Researcher: The target is shikimate kinase from Spirochaetota: MNCIILIGYRGVGKSTIAKAVAAKLECKQISLDTLLSEKIGNLQAFIKENGWEKFREEESELIEHLAYSNTVIDCGGGVVESEKNMNYLSALGTIFYLRASSQVIKERLITTNPRLSLSGTTVFNEIDEVLARRDPLYRKYADYVIDTTILSPDDSCEKIMSLYL

The starting design is an 88-residue minibinder: SEEELAAILKEPVAKKKALIKEKEEALKDLDKQLLEAKKAEREAKKNGEDTAELKAKIKELLKQISVIQKKFQKKREAAFAEYLAKLQ

This is the structural model for those sequences.
Amino acid sequence: MNCIILIGYRGVGKSTIAKAVAAKLECKQISLDTLLSEKIGNLQAFIKENGWEKFREEESELIEHLAYSNTVIDCGGGVVESEKNMNYLSALGTIFYLRASSQVIKERLITTNPRLSLSGTTVFNEIDEVLARRDPLYRKYADYVIDTTILSPDDSCEKIMSLYL
Amino acid sequence: SEEELAAILKEPVAKKKALIKEKEEALKDLDKQLLEAKKAEREAKKNGEDTAELKAKIKELLKQISVIQKKFQKKREAAFAEYLAKLQ
């Protein structure tokens, strides 16, 4: 088995779905953001101190050296910004774009971080702008699209299994 | 270099996409028949009708789908092993 690779914006449930798929396949699950944080520490703090360019360099170095098989890999929402990184991931496995509507993403993010409801419209406008720009990129690199607006986490897992097998 | 890397990655990516397309075509009729049989079973159950023949058809279709899925799993594993060998 090669890898199953999940891409999509934050708040779509990638980690939850990745763990469920890995459990059903009885294989490993890896989060790229977790591997990065083990290497460089808190990712938000790293980006604040060093900038996005250095963050992308660390992300690229990690991805270049991935040599996994039999693994479900969930990726950071911005990984699609690099064609080089996506070419590596595409050779490593089958790519599933986990999408949700902008509204559903905002609701899920508020649920996990209630102080976002206090931030006003600036954060929510940014989500809309980022999703509009990234949705074509996610679709460009994805082998399959899974709509988590419609599908529960369990149904999303079953759909991934059906398409992969 | 980036250009050399892109060239090395082109072949395994193309092979993956070709296998996905071949598998989808191989399963196309069986997937359609399975969907239709499941719809017919739900209707029969709703109407209080016997479902034994429909359940047997669904079981047979699932078996045929599994055989094709296993065939493509082996093809996918072989293609990935070939890619890993090129990285050495």

Where does it sit?

Modeller: Two binder helices cover the target's helical stretch from Lys84 to Leu92, a patch around Asp143 and Tyr144, and both ends of its chain. All structures and effects on binding here are computed predictions, not measurements.

Researcher: The first round changes the binder's lysine 38 to phenylalanine, at a spot in helix 1 with no lasting target contact. Does that damage the interface?

Modeller: Yes, predicted binding suffers badly, and the binder has no reliable placement. The contacts don't explain this. The starting sequence remains the working design.

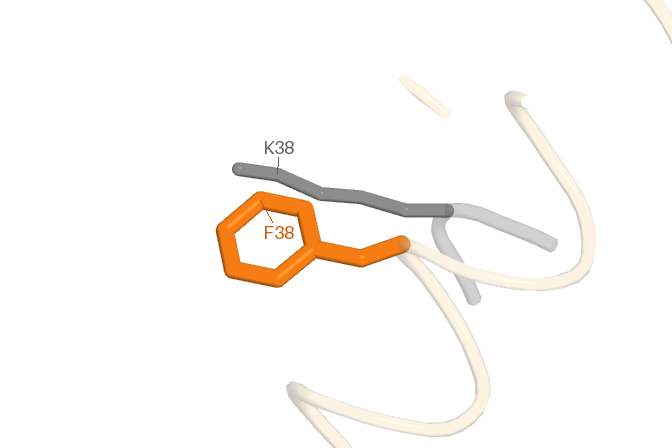
Lysine 38 to phenylalanine, overlaid on the earlier pose, with the old side chain gray, the new one orange and no target residue (otherwise blue) near enough to draw. Each close-up shows one of several predicted models, with close polar atoms joined by dashes; the text goes by what most predictions agree on, which may be fewer bonds.

Researcher: Which way does affinity move with leucine 9 to lysine plus lysine 17 to tyrosine? In helix 1, Leu9 rests against the target's Asn87 and Tyr88, while Lys17 grazes its Asp143.

Modeller: Sharply downward in the prediction, with no dependable pose. Putting a charge where leucine covers an aromatic ring may be costly, but either edit could be responsible.

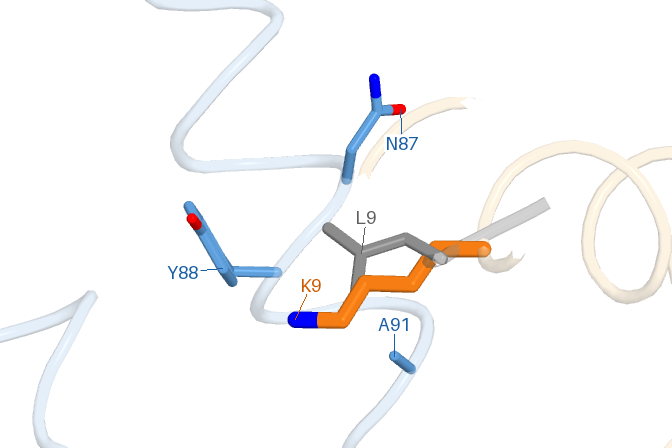
Leucine 9 to lysine, with target Asn87, Tyr88 and Ala91.

Researcher: Categorise glutamate 2 to lysine. Glu2, at the start of helix 1, lies against the target's Lys84.

Modeller: Affinity-neutral, as modelled, so it isn't kept. Lys2 makes no persistent contact, and the binder's Glu77 now meets target Met1. The Lys84 contact seems dispensable.

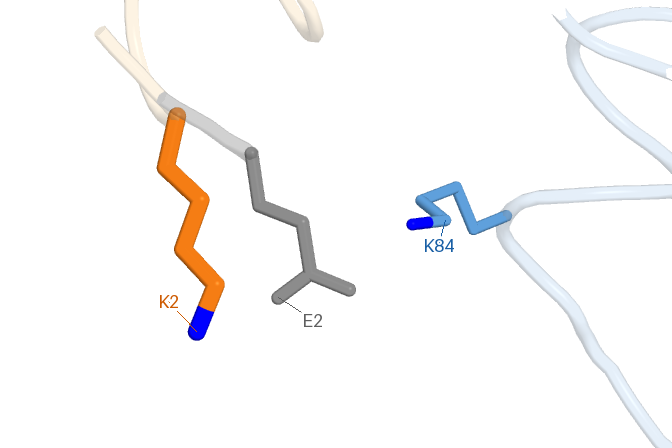
Glutamate 2 to lysine, with target Lys84.

Researcher: Does lysine 23 to alanine harm the interface? This helix 1 lysine hydrogen-bonds to the target backbone at Leu163, Tyr164 and Leu165, and leans on Leu165.

Modeller: Yes, binding is predicted to suffer greatly, and no clear pose emerges. Alanine has neither the reach nor the amino group for those bonds, which probably anchor the target's C-terminal end.

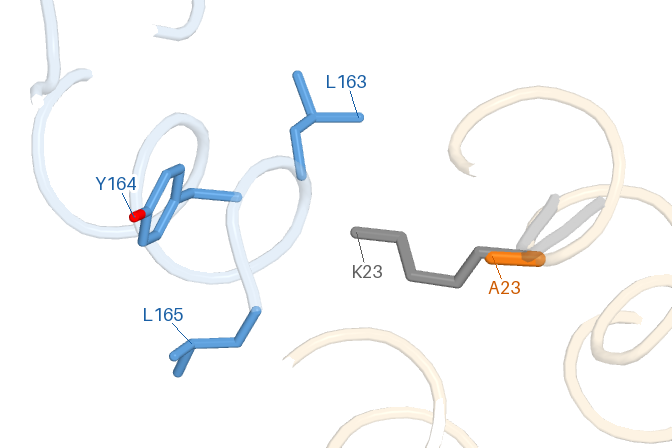
Lysine 23 to alanine, overlaid on the earlier pose, with target Leu163, Tyr164 and Leu165.

Researcher: Where does affinity go with arginine 76 to valine? From helix 2, Arg76 touches the target's Asn2 and Tyr164 and hydrogen-bonds to the Tyr164 backbone.

Modeller: Far downward, by the prediction, leaving the binder's position uncertain. Valine is short and its side chain cannot donate a hydrogen bond, so it likely fails to bridge the target's two ends.

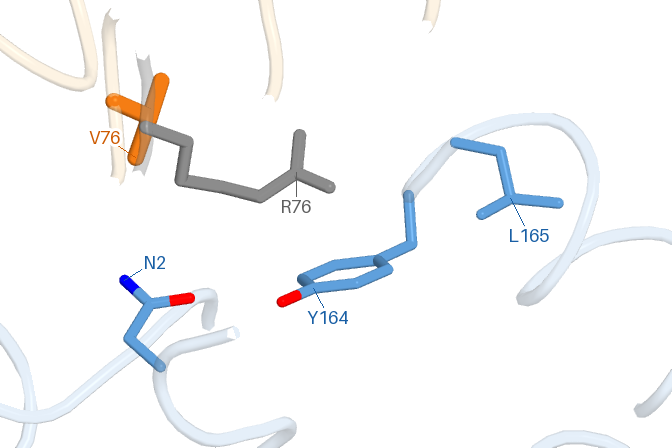
Arginine 76 to valine, overlaid on the earlier pose, with target Asn2, Tyr164 and Leu165.

Researcher: How would you class isoleucine 20 to leucine? Ile20, in helix 1, sits against the target's Asp143 and Tyr144.

Modeller: Neutral for predicted affinity, so Ile20 stays. Leucine covers the same pair, suggesting that either branching pattern fits. Elsewhere, binder Ala79 reaches target Met1, and binder Glu2 leaves Lys84.

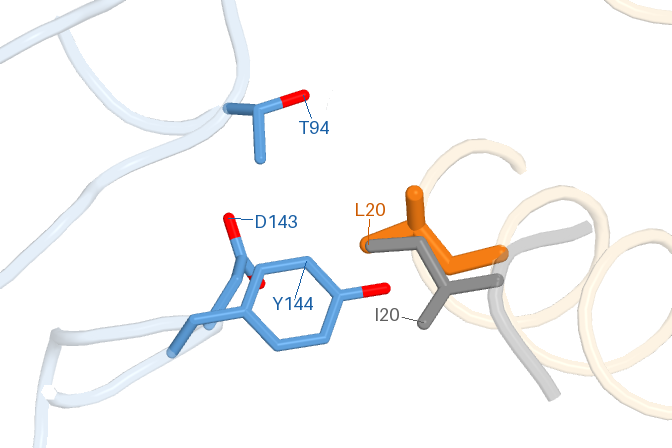
Isoleucine 20 to leucine, with target Thr94, Asp143 and Tyr144.

Researcher: This round pairs lysine 16 to arginine with arginine 76 to tryptophan. Lys16, in helix 1, hydrogen-bonds to the target's Ser90 side chain and the backbone of Ser90 and Gly93, and forms a salt bridge with Asp143. Arg76 spans target Asn2 and Tyr164. Is the interface damaged?

Modeller: Yes, severely in the prediction, with no trustworthy pose. Arginine's broader tip may not fit lysine's bonding network, and tryptophan may not replace Arg76, but this round cannot separate the two.

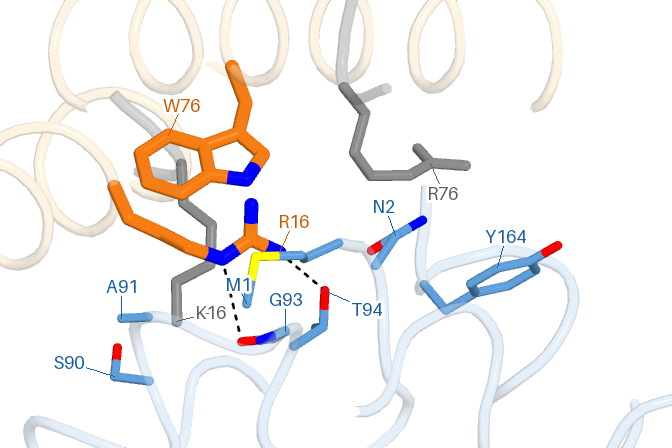
Lysine 16 to arginine and arginine 76 to tryptophan, with target residues including Asn2, Ser90, Gly93 and Tyr164.

Researcher: Which direction does affinity take with lysine 23 to asparagine? That is the lysine bonded to the target backbone from Leu163 to Leu165.

Modeller: Steeply downward, as computed, with no settled placement. Asparagine can donate hydrogen bonds yet fares like alanine, so lysine's length, charge or both probably matter.

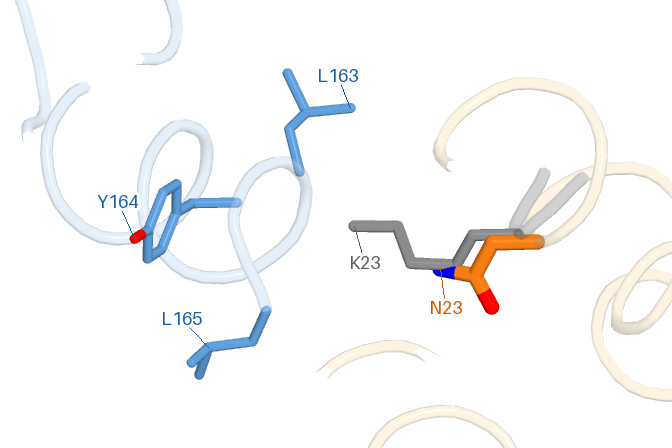
Lysine 23 to asparagine, overlaid on the earlier pose, with target Leu163, Tyr164 and Leu165.

Researcher: Categorise lysine 16 to leucine together with arginine 76 to tryptophan. The old residues hold the target's Ser90, Gly93 and Asp143, and its Asn2 and Tyr164, respectively.

Modeller: Affinity-neutral in the prediction, but the binder sits differently. Leu16 lies on target Ile110, and Trp76 on target Gln103 and Glu107. This is therefore no evidence that the original site accepts either edit, and neither is carried forward.

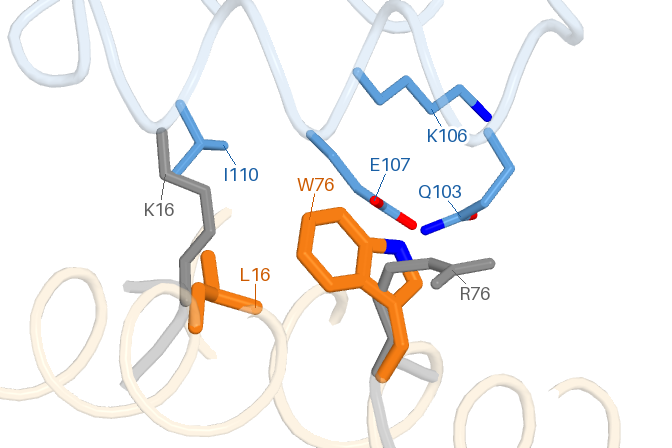
Lysine 16 to leucine and arginine 76 to tryptophan, with the old binder overlaid on the new pose beside target Gln103, Lys106, Glu107 and Ile110.

Researcher: Would glutamate 2 to isoleucine hurt the interface, given that Glu2 touches the target's Lys84?

Modeller: Yes, binding is expected to suffer. Ile2 still touches Lys84 and binder Glu77 gains target Met1, but binder Leu9 loses Asn87. Since lysine is tolerated here, this helix end may prefer a polar side chain of either charge.

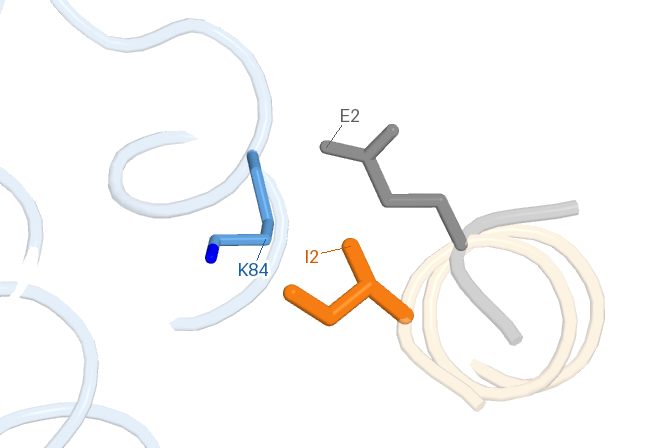
Glutamate 2 to isoleucine, with target Lys84.

Researcher: How does affinity shift with leucine 9 to methionine, where Leu9 meets the target's Asn87 and Tyr88?

Modeller: Downward, as modelled. Met9 keeps both contacts and adds target Ala91, but binder Glu2 leaves Lys84 and binder Lys23 stops leaning on Leu165. The longer chain may nudge the helix out of place. The working design is still the starting one.

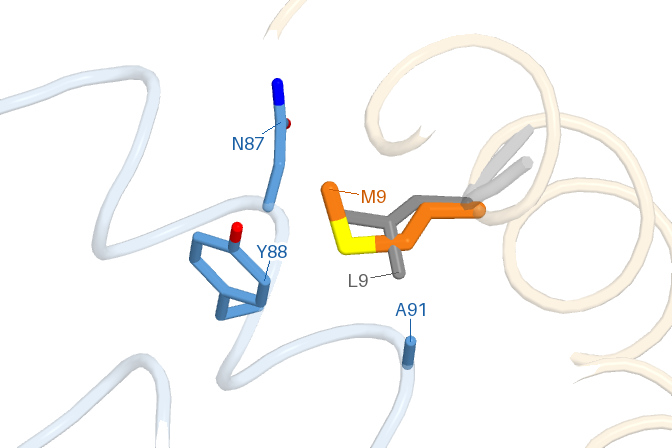
Leucine 9 to methionine, with target Asn87, Tyr88 and Ala91.

Researcher: What category fits proline 12 to histidine? Pro12, in helix 1, rests on the target's Ala91.

Modeller: Affinity-enhancing, by the prediction, and this becomes the working design. His12 stays against Ala91 and hydrogen-bonds to its backbone. Binder Glu24 settles against target Tyr144, while Glu2 loses Lys84 and Leu9 loses Asn87. The new bond plausibly explains the gain, though removing a proline may also relax the helix.

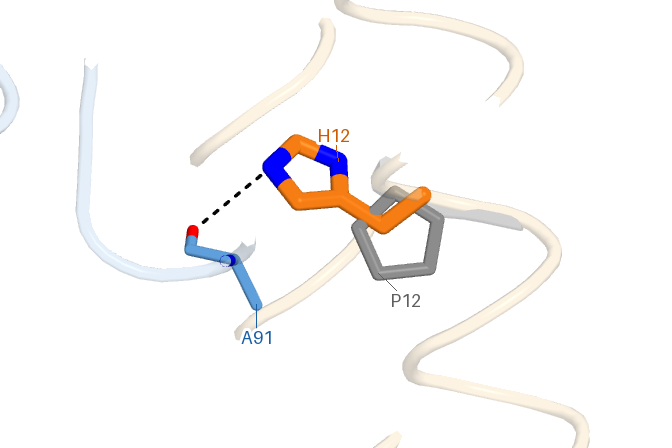
Proline 12 to histidine, with target Ala91.

Researcher: Does combining isoleucine 20 to lysine with arginine 76 to glutamate damage that design's interface? Ile20 covers target Asp143 and Tyr144, and Arg76 holds target Asn2 and Tyr164.

Modeller: Yes, predicted binding drops a long way, with no credible pose. Glutamate's side chain cannot donate arginine's hydrogen bond, which fits the valine result, though Lys20 may contribute too.

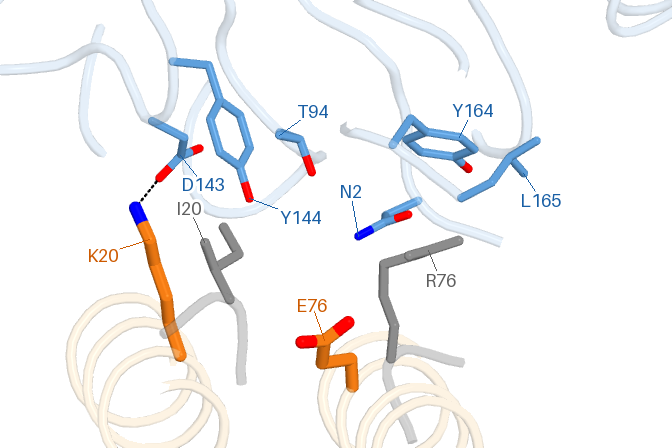
Isoleucine 20 to lysine and arginine 76 to glutamate, with target residues including Asn2, Asp143, Tyr144 and Tyr164.

Researcher: Which way does affinity go with lysine 17 to glutamine plus glutamate 24 to leucine? In helix 1, Lys17 skims the target's Lys140 and Asp143, while Glu24 touches and hydrogen-bonds to its Tyr144.

Modeller: Predicted affinity stays about where it is, and so the working design is unchanged. Gln17 brushes Asp143, and Leu24 lies against Tyr144 without the bond. That bond may be dispensable, or the edits may compensate for its loss.

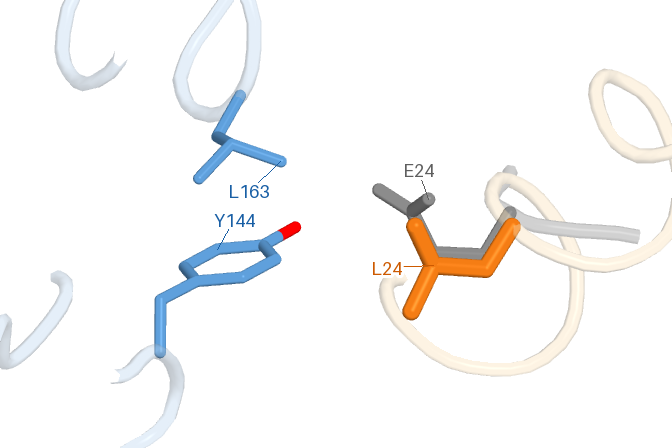
Glutamate 24 to leucine, with target Tyr144 and Leu163.

Researcher: Categorise leucine 9 to isoleucine with glutamate 77 to aspartate. Leu9 now contacts only the target's Tyr88, and Glu77, in helix 2, just reaches its Met1.

Modeller: Affinity-enhancing, as computed, and both edits are kept. Ile9 touches Asn87 as well as Tyr88, and Asp77 hydrogen-bonds to the Met1 backbone. Isoleucine's shape may fit better, and the shorter acid may be better placed, but neither can be credited alone.

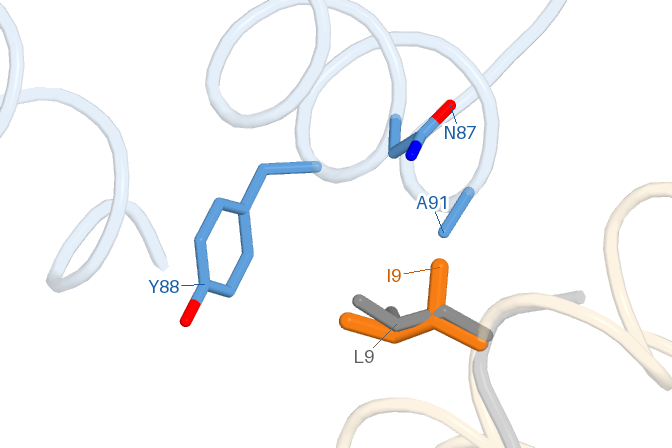
Leucine 9 to isoleucine, with target Asn87, Tyr88 and Ala91.

Researcher: Which design is best overall?

Modeller: The one carrying Ile9, His12 and Asp77, predicted to bind far better than the start, with a confidently modelled interface: SEEELAAIIKEHVAKKKALIKEKEEALKDLDKQLLEAKKAEREAKKNGEDTAELKAKIKELLKQISVIQKKFQKKRDAAFAEYLAKLQ

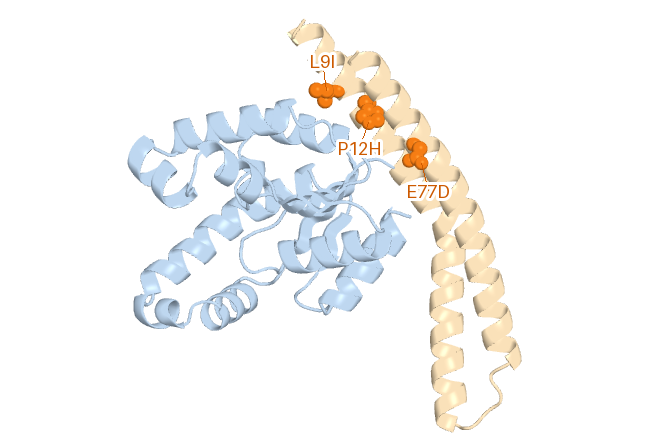
The final complex, with the target pale blue, the binder pale orange and side chains that differ from the start as orange spheres.

Researcher: So what does this target want from a binder?

Modeller: The predictions favor long, positive hydrogen-bond donors at binder positions 23 and 76, reaching the target's C-terminal backbone. Lys16 also looks central, bonding to target Ser90, Gly93 and Asp143, though it is only changed in pairs. Further backbone bonds appear welcome, from His12 to target Ala91 and possibly from Asp77 to target Met1.

Around these, the predictions favor branched hydrophobic residues: isoleucine or leucine at binder position 9 against target Tyr88, and at 20 against target Asp143 and Tyr144. The binder's Leu5, Val13, Gln69, Phe80 and Tyr83 also line the interface but are untested.

They argue against shortening the side chains at binder positions 23 or 76, and against methionine at 9, isoleucine at 2 or phenylalanine at 38, even though Lys38 makes no lasting contact with the target.